# Substitutions in a minibinder against a Cyanovirin-N domain-containing protein

The target is a Cyanovirin-N domain-containing protein from Moorena.

Target sequence: MLNKLSILSVATIASITINQGLAYAGFGDGGSTGWNAVSSNSQSSCANKALEKMTTFVNNGDVQFVPGWKSRFKIGNTVILNVLCSPDGNYVTVSVFCINDCSSRTIGLRKRIDGAMNW

Starting minibinder: MKLTWFPKDVFDKDNKLKPGYEFDVIPDDGLEAYTFTVLKEEASKEEAILKALDEMKDNPEIAEKVLKAVLKLAKNKLLDKKGANVVEID

All structures and outcomes described here are predictions; none comes from an experiment.

## 1. Glu22→Arg

Glu22→Arg gives a large predicted loss against the starting design. On the binder's second strand, Glu22 hydrogen-bonds to target Asn82 and Ser95, whereas the mutant cannot be placed reliably on the target. A long, positively charged side chain may fit poorly against these target strands.

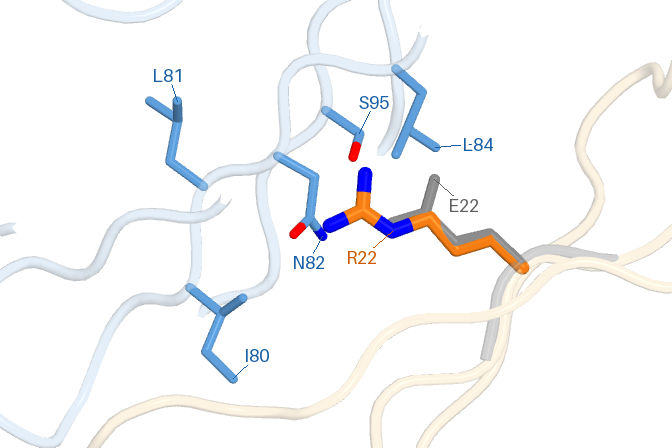
Glu22→Arg laid onto the earlier pose, with the old side chain gray, the new one orange, and target Ile80, Asn82, Leu84 and Ser95 blue. In every panel, a dashed line is a polar contact in that particular model; a bond that most other predictions lack is treated as absent in the text.

## 2. Glu22→Ile

With Glu22→Ile, computed binding goes up. Packing against target Leu84 replaces the glutamate's hydrogen bonds, suggesting that a compact hydrophobic group suits this surface better than either charged residue. Elsewhere, binder Lys8 gains hydrogen bonds to target Ser32 and Thr33, while binder Leu17 and Ala33 lose contacts with target Trp35 and Trp69, respectively. This mutant becomes the best design so far.

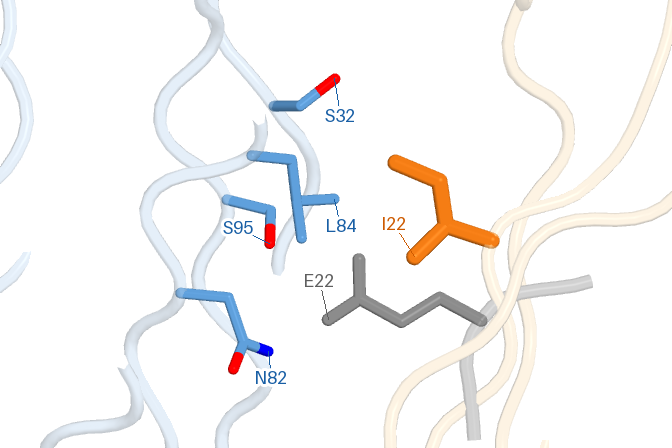
Glu22→Ile with target Ser32, Asn82, Leu84 and Ser95.

## 3. Ile26→Leu

The predicted effect of Ile26→Leu is neutral. On the second strand, isoleucine touches target Ile80 and Phe97, while leucine reaches only Ile80. The Phe97 contact seems dispensable from this position, but the substitution offers no advantage, and Ile26 stays.

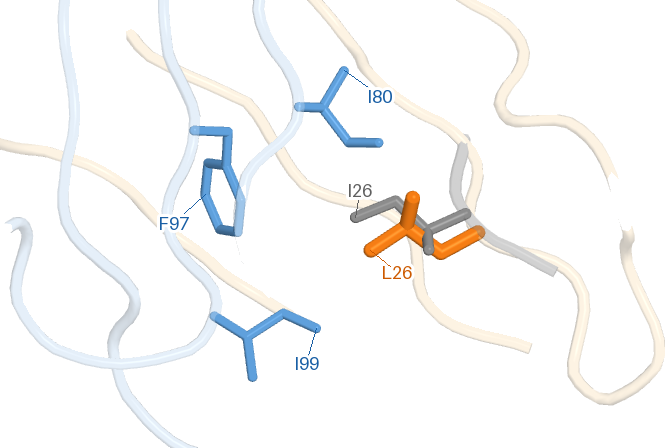
Ile26→Leu beside target Ile80, Phe97 and Ile99.

## 4. Phe11→Tyr

Phe11→Tyr leaves computed binding about level. This first-strand ring still lies against target Trp35, Ser86 and Tyr91 but loses Pro87. New contacts elsewhere, including binder Val10 against target Trp35, may compensate. The added hydroxyl appears tolerated in this background, although Phe11 is retained.

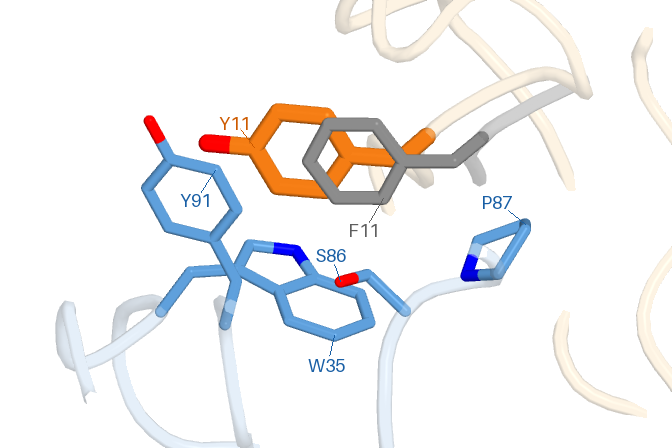
Phe11→Tyr among target Trp35, Ser86, Pro87 and Tyr91.

## 5. Lys8→Thr

Computed binding goes down with Lys8→Thr. From the first strand, lysine rests against target Ser32 and Trp35 and hydrogen-bonds to Ser32 and the Thr33 backbone. Threonine keeps only the Ser32 hydrogen bond, probably because it is too short to span this target loop.

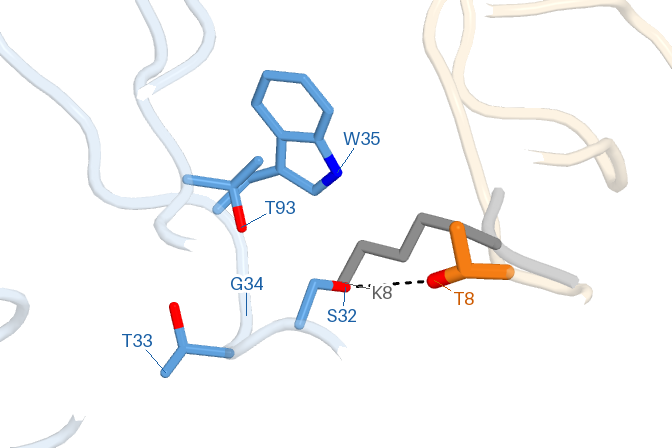
Lys8→Thr with target Ser32, Thr33, Gly34, Trp35 and Thr93.

## 6. Asp9→Met

Asp9→Met has a negative predicted effect. Both residues make a backbone hydrogen bond to target Trp35, so the direct contact does not explain the result. The cost may be indirect: binder Asn15 loses its hydrogen bond to the target Asp88 backbone, and binder Val86 no longer packs against target Ala25.

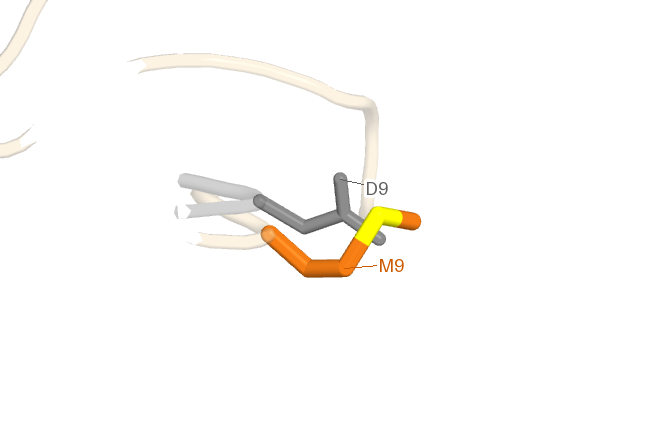
Asp9→Met, with no target residue near enough to be drawn.

## 7. Phe11→Leu

A large predicted loss follows from Phe11→Leu. Phenylalanine nestles among target Trp35, Ser86, Pro87 and Tyr91, but with leucine no dependable binding arrangement emerges. Hydrophobicity alone seems insufficient here, and the target's aromatic side chains probably need a broad, flat ring to pack against.

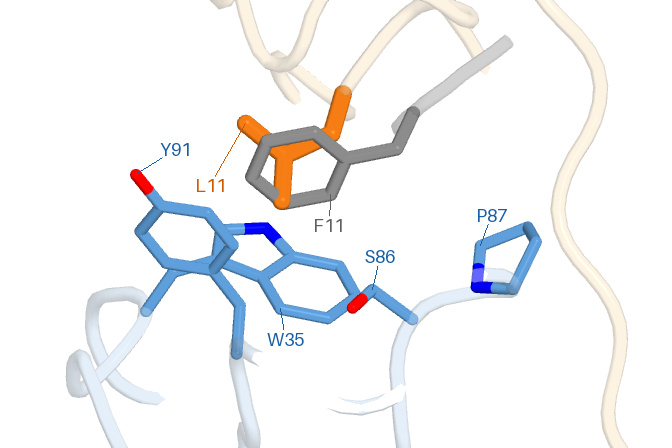
Phe11→Leu among target Trp35, Ser86, Pro87 and Tyr91.

## 8. Asp28→Gln

Asp28→Gln makes no appreciable difference to computed binding. Neither side chain at this binder loop position holds a lasting contact with the target, which may be why removing the negative charge matters little. Asp28 remains.

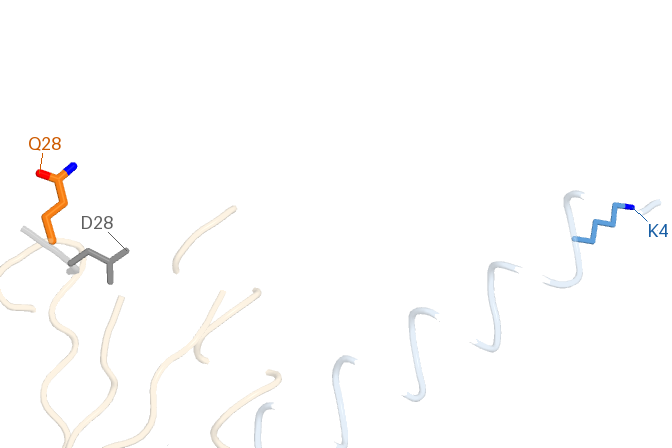
Asp28→Gln with target Lys4.

## 9. Thr4→Ile

Thr4→Ile produces a predicted gain. Both side chains meet target Phe97 from the first strand, but isoleucine offers the ring a larger, wholly nonpolar surface, a plausible source of the benefit. Nearby, binder Phe6 gains packing against target Gly30 and Phe97, although binder Ile22 leaves target Leu84 and binder Asp24 loses its hydrogen bond to target Asn82. The best design so far now carries Thr4→Ile + Glu22→Ile.

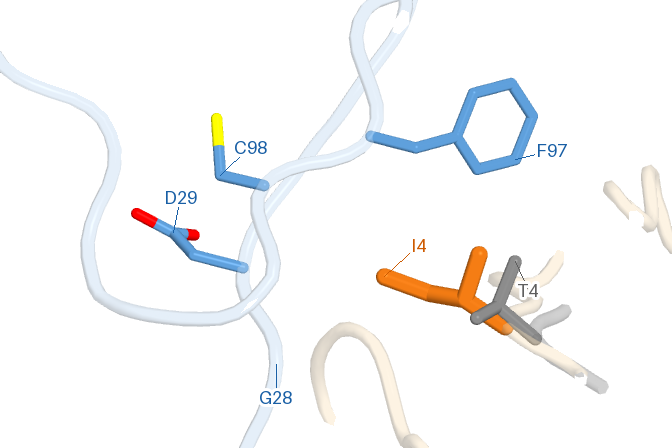
Thr4→Ile beside target Gly28, Asp29, Phe97 and Cys98.

## 10. Asp24→Ala

For Asp24→Ala, the predicted effect is positive. The second-strand aspartate, no longer bonded to target Asn82, lies against target Phe97. Alanine preserves that packing and probably avoids the cost of stripping water from an unpartnered carboxylate. Binder Leu17 also regains target Trp35, though binder Lys8 loses its hydrogen bond to target Ser32. Ala24 is carried forward with Ile4 and Ile22.

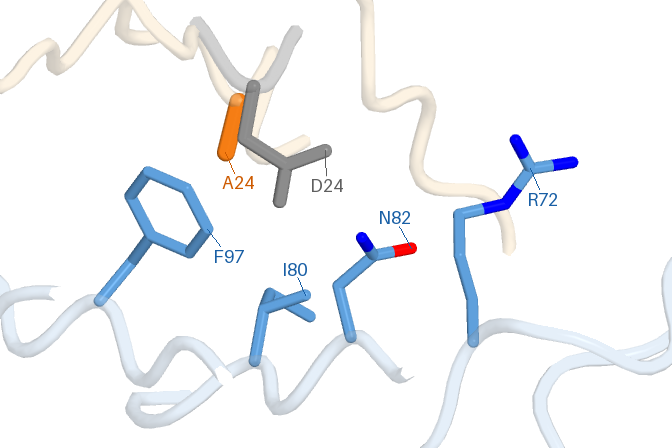
Asp24→Ala with target Arg72, Ile80, Asn82 and Phe97.

## 11. Lys72→Arg

Computed binding holds steady with Lys72→Arg. On the binder's second helix, lysine touches target Ile18, whereas arginine lies against target Gln20 and Leu22. The charge is conserved and the exchanged contacts appear comparable, so Lys72 stays.

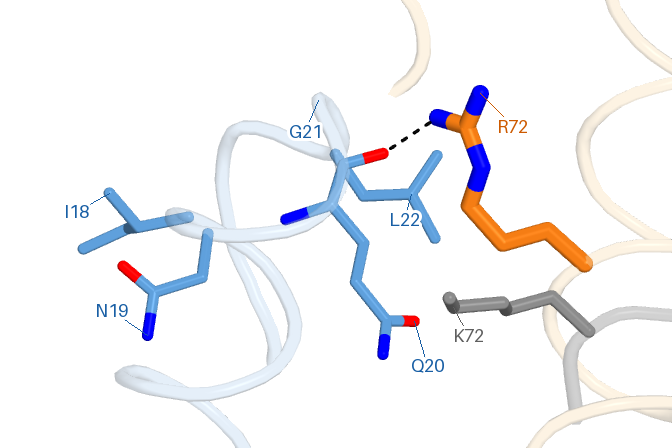
Lys72→Arg alongside target Ile18, Asn19, Gln20, Gly21 and Leu22.

## 12. Leu31→Phe

Leu31→Phe brings neither a predicted gain nor a loss. The leucine, in a binder loop, only grazes target Val66, Pro67 and Lys74, and phenylalanine merely brushes the latter two. The position seems too peripheral for a larger ring to help, and the substitution is not kept.

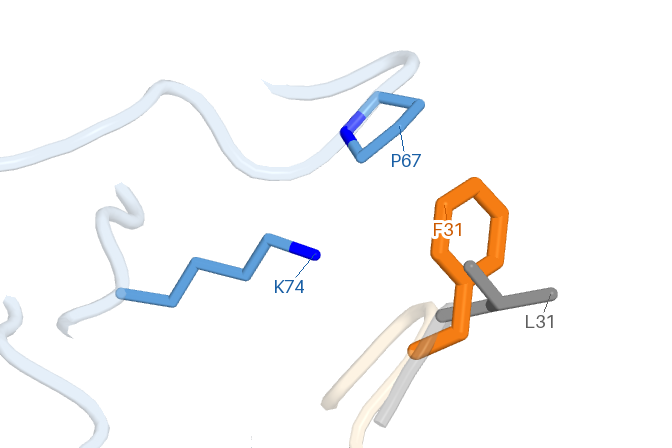
Leu31→Phe near target Pro67 and Lys74.

## 13. Asn85→Gln

Asn85→Gln is predicted to be neutral. The binder's loop asparagine packs against target Gly28 and hydrogen-bonds to its backbone, while the longer glutamine bonds to target Tyr24 instead. One polar contact apparently stands in for another, and Asn85 is retained.

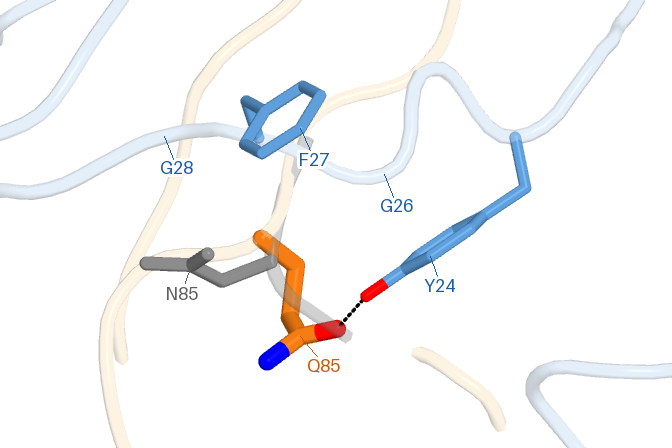
Asn85→Gln with target Tyr24, Gly26, Phe27 and Gly28.

## 14. Ala84→Phe

After Ala84→Phe, computed binding is essentially unchanged. Alanine, in the same binder loop, has only a glancing contact with target Phe27, whereas phenylalanine packs against target Tyr24. The contacts do not explain why this added packing yields no benefit. Ala84 stays.

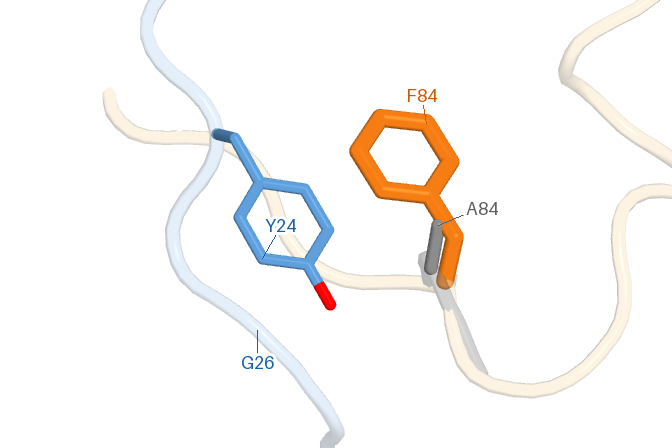
Ala84→Phe beside target Tyr24 and Gly26.

## 15. Ala69→Val

The predicted effect of Ala69→Val is negligible. Alanine on the second helix touches target Leu22, while valine makes no persistent target contact. That small contact therefore seems to contribute little, and the best design so far is unchanged.

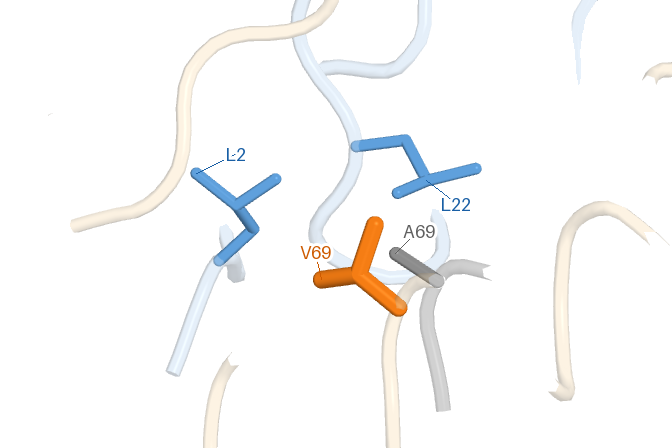
Ala69→Val with target Leu2 and Leu22.

## 16. Phe11→Tyr

Phe11→Tyr, now made alongside Ile4 and Ala24, gives a large predicted loss. As in mutant 4, tyrosine keeps target Trp35, Ser86 and Tyr91 and loses Pro87, but here the binder also shifts on the target. The ring's contacts do not explain the different outcomes. The intervening substitutions may leave less freedom to accommodate the hydroxyl, a reminder that tolerance in one background need not transfer to another.

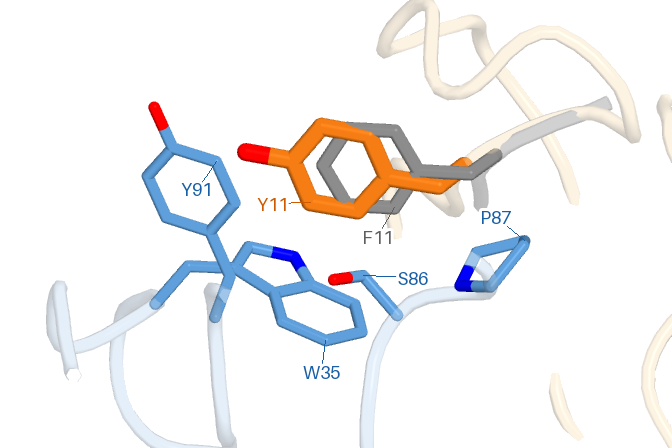
Phe11→Tyr with target Trp35, Ser86, Pro87 and Tyr91.

## The resulting design and the target's preferences

The best design overall is mutant 10, Thr4→Ile + Glu22→Ile + Asp24→Ala, with a large predicted gain over the start and a confidently modelled interface.

Final sequence: MKLIWFPKDVFDKDNKLKPGYIFAVIPDDGLEAYTFTVLKEEASKEEAILKALDEMKDNPEIAEKVLKAVLKLAKNKLLDKKGANVVEID

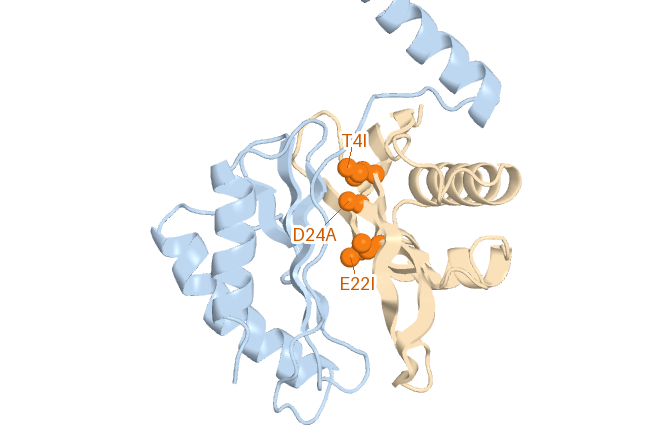
The final complex, with the target pale blue, the binder pale orange and the side chains that differ from the start as orange spheres.

The predictions favor a nonpolar binder face over target Phe97, formed by Ile4, Phe6, Ile22 and Ala24. Each retained substitution replaces a polar or charged residue in this cluster, with a branched hydrophobic side chain at positions 4 and 22 and a small one at 24. Beside it, binder position 26 accepts isoleucine or leucine against target Ile80.

Around target Trp35, the predictions favor phenylalanine at binder position 11, the long reach of lysine at 8, and aspartate over methionine at 9. The modelled interface also includes a salt bridge from binder Glu55 to target Arg72 and backbone pairing between binder Glu88 and target Ala23, although no mutant tests either.

The substitutions to avoid most are arginine at binder position 22 and leucine at 11, along with tyrosine at 11 once the nonpolar cluster is in place. Those tried in the binder's loops and second helix leave computed binding about where it was.